# Nanobody variants against a cyanobacterial DUF3067 protein

How can one binder suit a surface that offers negative charge, positive charge and greasy side chains together? The site on this DUF3067 domain-containing protein from Cyanobacteriota combines an arginine-bearing strand, a helix with accessible backbone, and a C-terminal stretch where glutamates adjoin hydrophobic residues.

Target sequence: MTGQELRQMLIDKWGHSYDVQLRRSQGKIFLQVMWKYLEQASFPMTEDEYQAHLDTIANYLHALGGTMQVQTFITQTRDRPRLGKAVSIPLDLGERASEWIL

Starting nanobody: EVQLVESGGGVVQPGGSLRLSCAASGFTIRNYFMRWYRQAAGIERELIASITRSGQIKYVKSVKGRFTISRDNSENTMYLQMNSLRAEDTGLYYCATLIPGEDGEIITMHWGQGTLVTVSS

Predicted complex (target, then binder):
Amino acid sequence: MTGQELRQMLIDKWGHSYDVQLRRSQGKIFLQVMWKYLEQASFPMTEDEYQAHLDTIANYLHALGGTMQVQTFITQTRDRPRLGKAVSIPLDLGERASEWIL
Amino acid sequence: EVQLVESGGGVVQPGGSLRLSCAASGFTIRNYFMRWYRQAAGIERELIASITRSGQIKYVKSVKGRFTISRDNSENTMYLQMNSLRAEDTGLYYCATLIPGEDGEIITMHWGQGTLVTVSS
């Protein structure tokens, strides 16, 4: 999955080029789909910067083996990003989170 | 600064052996999971082996029984012993780690530059 494919999946699901982050929370690892998106006037990245960011995230997902989990989760979820509430996609990376971090 | 440097690649005949090294600096490898990946021409980078903080080891099926991951915490170095090499093992070999920040912070992956393994007669 490329960064452009990830972008298109977000657009197809929720209608906008949403920001995404790979984050640790409470000893777990998530891909978070944030409520801010490129098409907003206040969005702090240019289109080129946003696309480079998505390419980076897509590369992380591929390397971690999380691509299919993200695709499946986005297809099936009834949640959407809302002001102050990201959609948090848990990643099962084959190891307990405690085995990855201190 | 976090750095990973792979070495030990080279040209070898089918059935041969190579030992790759991943020298780490800027962090202590004992405290993080570590992985080996390989990339053949025209193919996406694939995971081949991993070792966790506690020393738990996993391999993909295509290398299990032929490759052995290990680490030497005193040298801050991870190794990949590759035996019974095949033509399909040809590729650029990378080591990687994932270094998360504090809880709730953005995660960053770190890669080395890779070391080339060529298996040819």
């Amino acid at each position: 999955m490329t960064g452009q494919e990830l972008r298109q999946m977000l657009i197809d699901k929720w209608g906008h080029s949403y920001d995404v982050q790979l984050r640790r929370s409470q000893g777990k690892i998530f891909l978070q789909v944030m409520w801010k998106y490129l098409e907003q006037a206040s969005f702090p990245m240019t289109e080129d910067e946003y696309q480079a960011h998505l390419d980076t995230i897509a590369n992380y997902l591929h390397a971690l083996g999380g691509t299919m989990q993200v695709q499946t989760f986005i297809t099936q979820t009834r949640d959407r990003p809302r002001l102050g509430k990201a959609v948090s996609i848990p990643l099962d990376l084959g190891e307990r989170a405690s085995e990855w971090i201190l | 600064e976090v750095q990973l440097v792979e070495s030990g690649g080279g040209v070898v005949q089918p059935g041969g052996s190579l030992r790759l090294s991943c020298a780490a600096s800027g962090f202590t490898i004992r405290n993080y999971f570590m992985r080996w990946y390989r990339q053949a021409a025209g193919i996406e980078r694939e995971l081949i082996a991993s070792i966790t903080r506690s020393g738990q080891i996993k391999y993909v099926k295509s290398v299990k029984g032929r490759f052995t991951i290990s680490r030497d915490n005193s040298e801050n170095t991870m190794y990949l012993q590759m035996n019974s090499l095949r033509a399909e093992d040809t590729g650029l070999y990378y080591c990687a780690t994932l270094i998360p920040g504090e809880d709730g912070e953005i995660i960053t992956m770190h890669w080395g530059q890779g070391t080339l393994v060529t298996v040819s007669s």

Numbering runs sequentially along each chain, without an antibody scheme. At the start, the binder's CDR3 loop follows target Gln21 to Arg24, CDR2 faces target Glu95 and Glu99, CDR1 meets target Trp100, and framework residues touch target His62 and Ala63. All structures and binding effects here are computed, not measured, and may be mistaken. Each round is compared with the reference, the best design so far.

1. Would you keep the Gly104→Thr + Glu105→Asp variant or drop it? Keep it; predicted binding improves greatly, and it becomes the reference. In CDR3, Asp105 retains the backbone hydrogen bond with target Arg24 and adds packing and a salt bridge there. Thr104 still bonds to target Arg23 through its backbone but no longer to Arg24, and binder Gly101 and Asp103 also lose contacts. The shorter acid may meet the arginine better, though neither mutation can be credited alone.

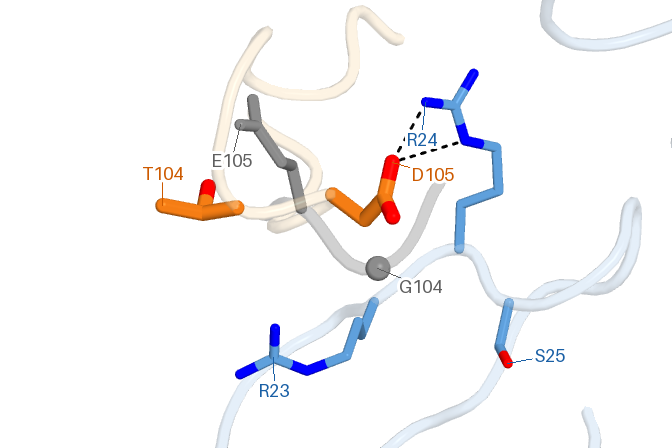
Gly104→Thr + Glu105→Asp beside target Arg23, Arg24 and Ser25, with old side chains gray, new ones orange and target residues blue. Throughout, dashed lines are the polar contacts of just the one model drawn; the description keeps to bonds found in a majority of the models.

2. Is the Arg53→Asn variant predicted to be the better binder here? No, predicted far worse. Arg53 in CDR2 hydrogen-bonds to the target backbone at Ser98 and Glu99 and lies along Glu99 to Leu102. Asparagine is probably too short to cover that stretch, but the variant cannot be placed reliably, so its contacts are unknown.

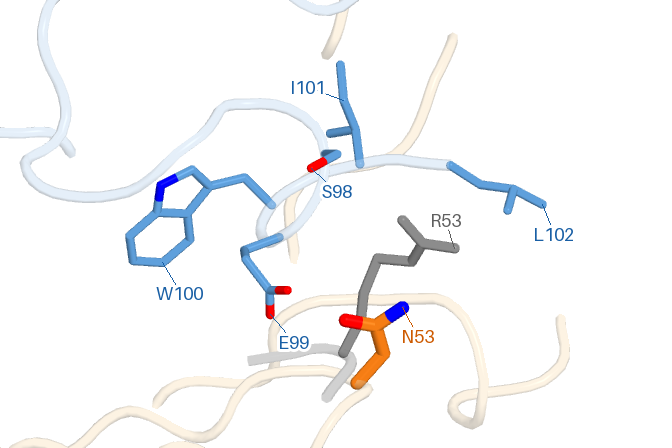
Arg53→Asn, overlaid on the reference pose, with target Ser98 to Leu102.

3. Would the binder bind better or worse after Leu98→Val + Ile106→Ala? Much worse, by prediction. In the reference CDR3, Leu98 rests against target Leu64, and Ile106 against target Gln21 and Arg23. Both mutations remove nonpolar bulk and may leave gaps. No dependable complex emerges, and their effects cannot be separated.

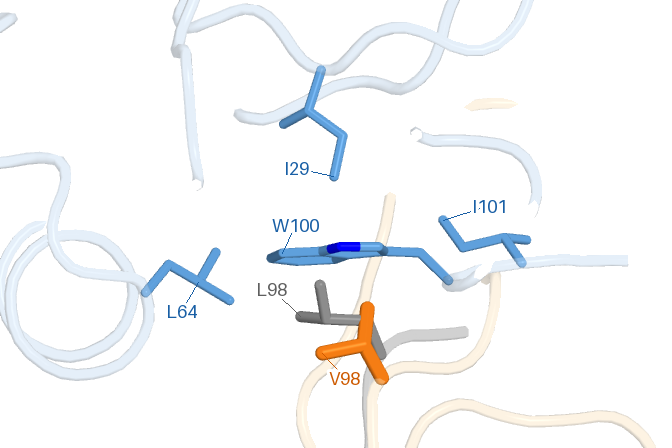
Leu98→Val among target Ile29, Leu64, Trp100 and Ile101.

4. Should I expect Thr52→Asp + Ser54→Gly to boost binding? No, expect a steep decline. Both original CDR2 residues hydrogen-bond to target Glu99, whereas neither replacement holds a lasting contact. The binder shifts, its Phe33 leaving target Trp100 for Leu93. Removing hydroxyls while bringing an acid toward a glutamate is a plausible joint cause.

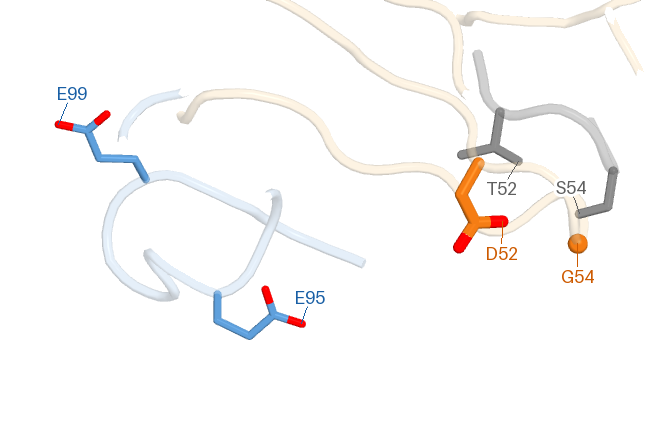
Thr52→Asp + Ser54→Gly with target Glu95 and Glu99.

5. What is the verdict on Arg53→His? Strongly detrimental, as modelled. Histidine bonds to the backbone of target Glu99 and touches Glu99 and Ile101, but lacks arginine's contacts with Ser98, Trp100 and Leu102. Binder Arg45 and Ser54 also lose backbone hydrogen bonds to the target. The compact ring seems to lack the necessary reach.

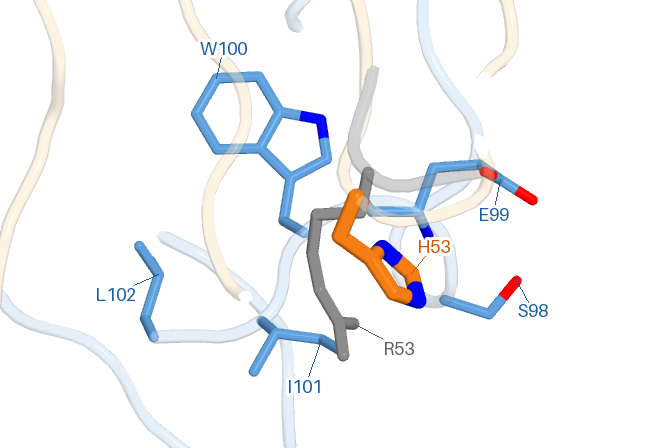
Arg53→His alongside target Ser98 to Leu102.

6. Would you keep the Pro100→Leu variant or drop it? Either way; predicted binding hardly shifts, and the reference retains proline. Both residues at this CDR3 position lean on target Arg24 and Ile101, so leucine seems to do the same nonpolar job. Added packing by binder Phe33 and Ile107 brings no evident gain.

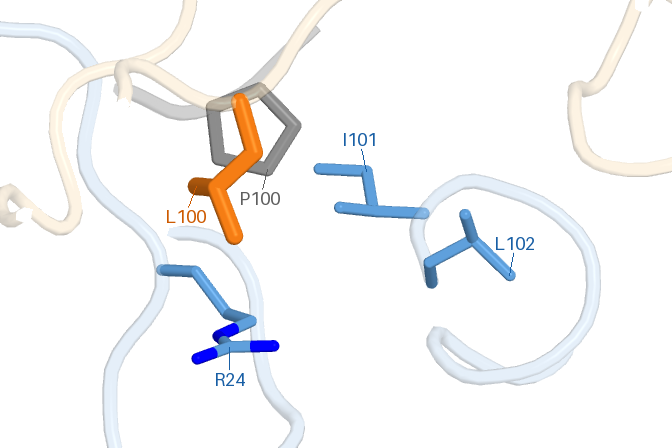
Pro100→Leu near target Arg24, Ile101 and Leu102.

7. Is the Phe33→Met variant predicted to be the better binder here? Yes, predicted better, and it becomes the reference. Methionine preserves this CDR1 position's packing and backbone hydrogen bond with target Trp100 and also reaches Glu95. Binder Lys58 gains a hydrogen bond to the backbone of target Gly94. A flexible hydrophobic chain may fit this space better than a rigid ring.

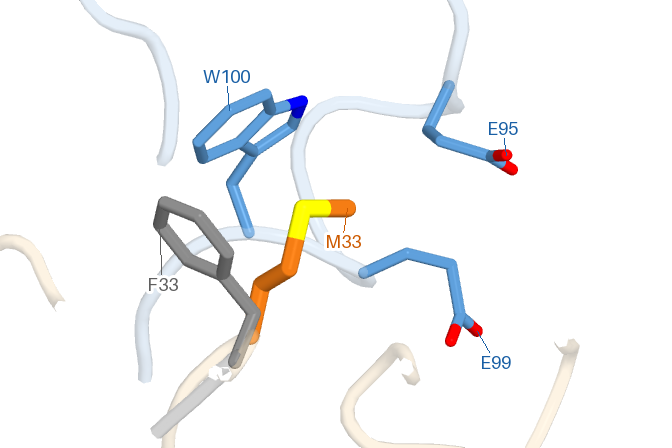
Phe33→Met with target Glu95, Glu99 and Trp100.

8. Would the binder bind better or worse after Arg53→Tyr? Worse, according to the prediction. Tyrosine lies against target Glu99 and Leu102 but forfeits arginine's hydrogen bonds to the target backbone, and binder Thr52 and Ser54 lose contacts too. Taken with asparagine and histidine, this suggests that the position needs length, flexibility and hydrogen-bond donors together, perhaps with positive charge.

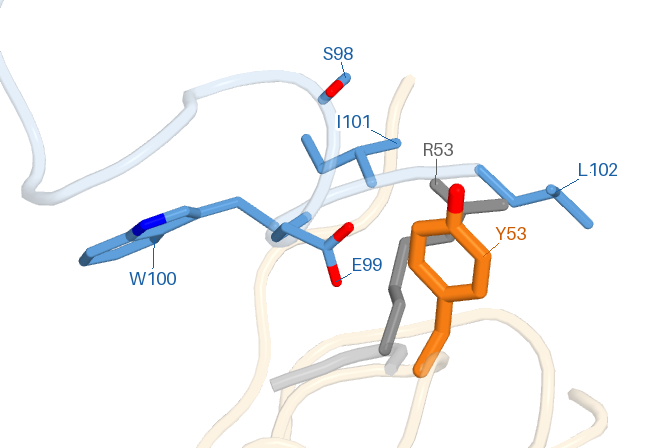
Arg53→Tyr beside target Ser98 to Leu102.

9. Should I expect Tyr32→Phe to boost binding? No, expect essentially no change, so tyrosine stays. Either ring at this CDR1 position sits against target Ile101. The mutation removes only a hydroxyl, which apparently contributes little to the interface.

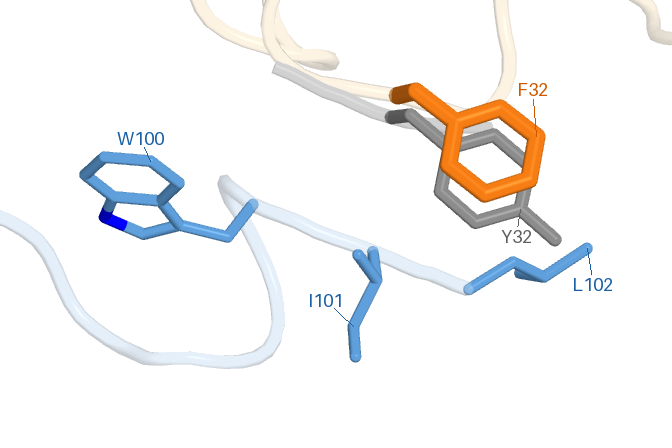
Tyr32→Phe near target Trp100, Ile101 and Leu102.

10. What is the verdict on Pro100→Tyr? Neutral in the prediction, and proline stays. Tyrosine meets target Arg24 and Ile101 as proline does, while binder Ile106 slips off target Gln21. With leucine also tolerated, this position appears to have room for quite different shapes.

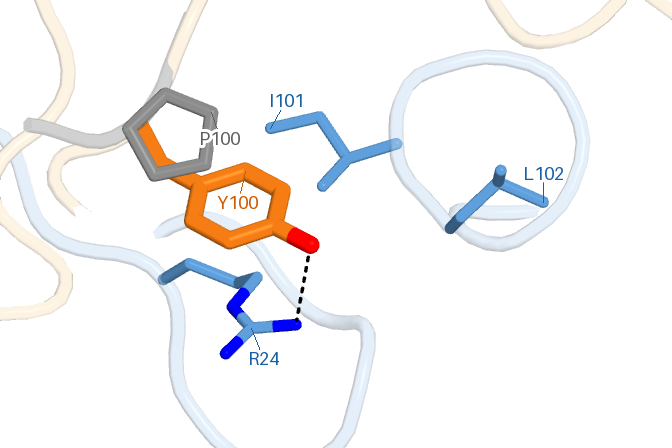
Pro100→Tyr with target Arg24, Ile101 and Leu102.

11. Would you keep the Thr52→Tyr + Ile106→Gln variant or drop it? Drop it; predicted binding suffers badly. In the reference, Thr52 nestles against target Glu95 and Glu99, hydrogen-bonding to the latter, while Ile106 contacts target Gln21 and Arg23. Tyrosine may crowd the first site and polar glutamine may pack poorly at the second. With no trustworthy structure for the variant, either or both could be responsible.

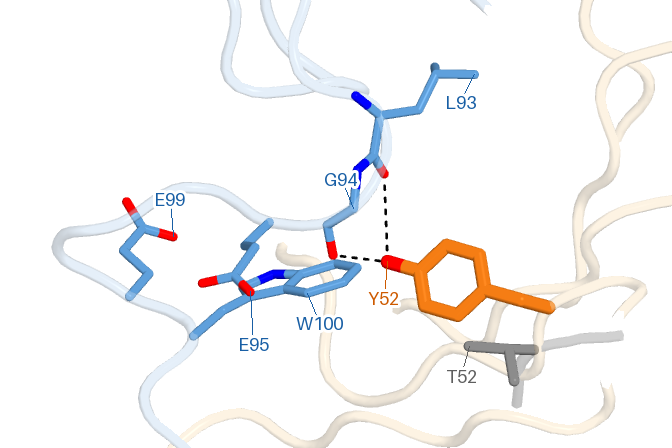
Thr52→Tyr among target Leu93, Gly94, Glu95, Glu99 and Trp100.

12. Is the Arg35→Tyr variant predicted to be the better binder here? No, predicted much worse. Arg35 in CDR1 links separate parts of the target, hydrogen-bonding to the Ala63 backbone while pressing on Trp100. Tyrosine only grazes target Tyr60 and Ala63. The binder moves, bringing its Leu98 onto target Tyr60 but costing its Tyr32 and Met33 contacts, probably because that link is gone.

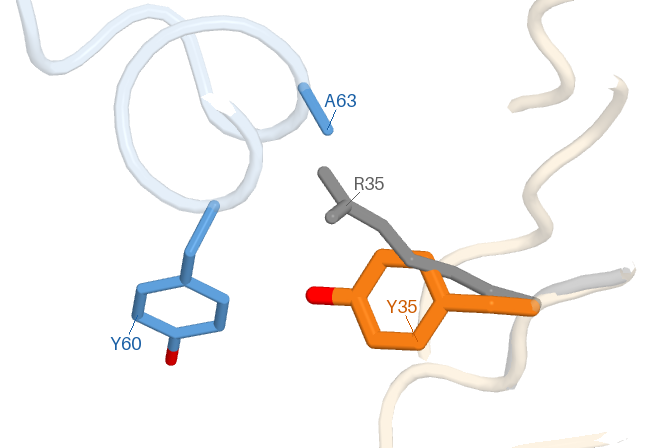
Arg35→Tyr with target Tyr60 and Ala63, the reference overlaid on the variant's pose.

13. Would the binder bind better or worse after Thr108→Asp? Neither; it is expected to be similar, and threonine stays. Thr108 in CDR3 only brushes target Tyr60, whereas aspartate packs against it and forms a hydrogen bond. The cost of stripping water from a carboxylate may cancel that gain.

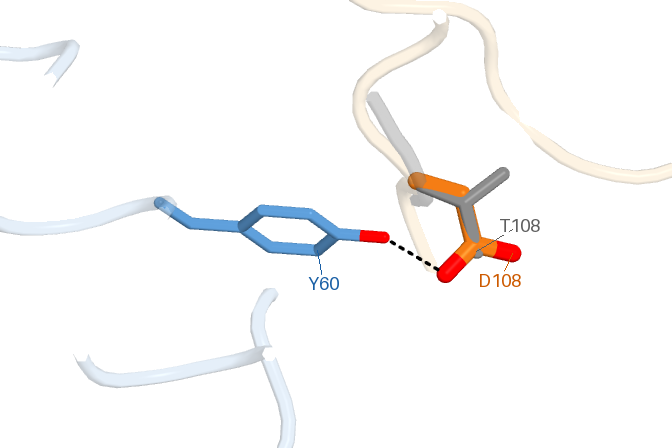
Thr108→Asp beside target Tyr60.

14. Should I expect Thr108→Phe to boost binding? No, expect about the same, leaving the reference unchanged. Despite its size, phenylalanine makes only the glancing contact with target Tyr60 that threonine does, and binder Pro100 loses its packing on target Arg24. Placing aromatic rings near each other does not ensure that they stack.

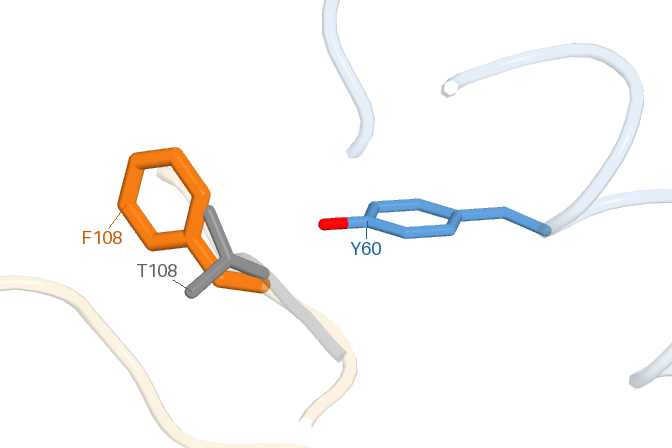
Thr108→Phe beside target Tyr60.

15. What is the verdict on Arg35→Ser? Severely detrimental to predicted binding. The variant has no reliable placement, but serine is presumably too short to span target Ala63 and Trp100 as arginine does. Since bulky tyrosine also fares poorly, size alone seems insufficient without arginine's flexible chain and hydrogen-bonding tip.

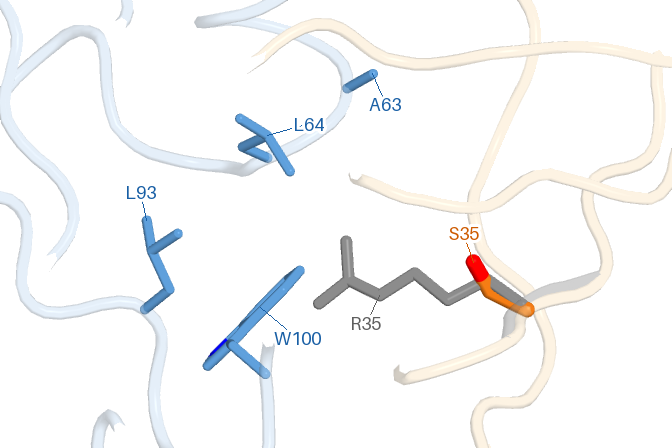
Arg35→Ser, overlaid on the reference pose, with target Ala63, Leu64, Leu93 and Trp100.

16. Would you keep the Gly101→Asp variant or drop it? Keep it; computed binding improves, and it becomes the reference. Gly101 in CDR3 has no persistent target contact, and aspartate merely skims target Arg24. Nearby, however, binder Glu102 gains a salt bridge with that arginine, while target Arg23 picks up a hydrogen bond to the binder's Thr104 backbone and packing from its Asp105. The benefit may be indirect, through loop shape or added negative charge.

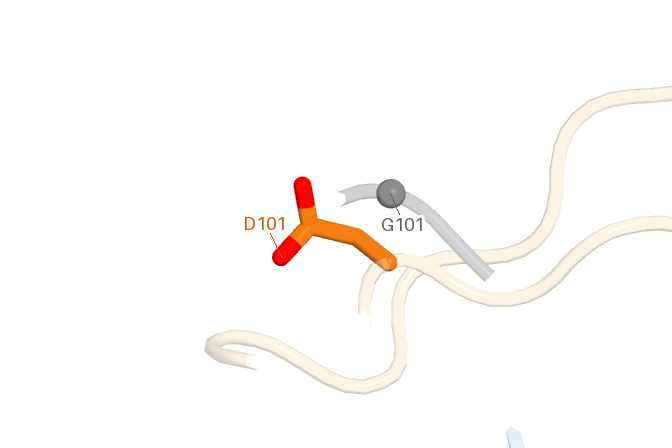
Gly101→Asp in the binder, in close-up.

The best design overall carries Phe33→Met + Gly101→Asp + Gly104→Thr + Glu105→Asp. It is predicted to bind far better than the start, with a confidently modelled interface.

Final sequence: EVQLVESGGGVVQPGGSLRLSCAASGFTIRNYMMRWYRQAAGIERELIASITRSGQIKYVKSVKGRFTISRDNSENTMYLQMNSLRAEDTGLYYCATLIPDEDTDIITMHWGQGTLVTVSS

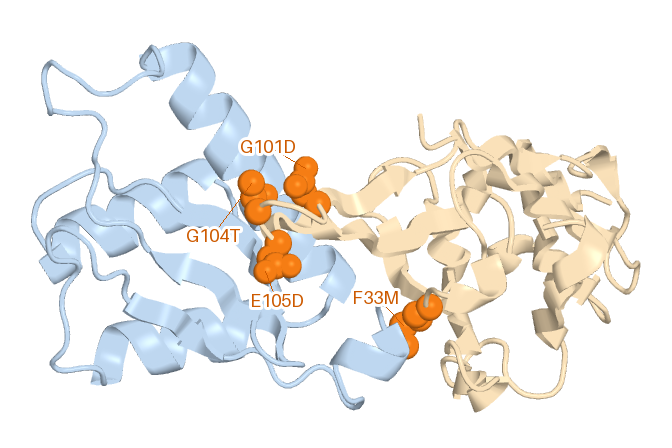
The whole final complex, with the target pale blue, the binder pale orange and side chains that differ from the start as orange spheres.

What does this target want from a binder? Along target Arg23 and Arg24, the predictions favor an acidic CDR3, with Asp101, Glu102 and the Thr104 and Asp105 pair, followed by hydrophobic Ile106 and Ile107 against the strand. Around target Trp100, they favor the binder's flexible Met33 and its Arg35, which also reaches the helix backbone. At target Glu99, they favor long Arg53 flanked by the small hydroxyl residues Thr52 and Ser54. The support for binder Thr52, Ser54, Leu98 and Ile106 comes from paired mutations, and that for Ile107 from contacts alone.

Binder positions 32, 100 and 108 accept the replacements tried, without predicted gain. The predictions argue against replacing binder Arg35 or Arg53, trimming Leu98 and Ile106 together, or giving up the CDR2 hydroxyls while setting an acid opposite the target's glutamates.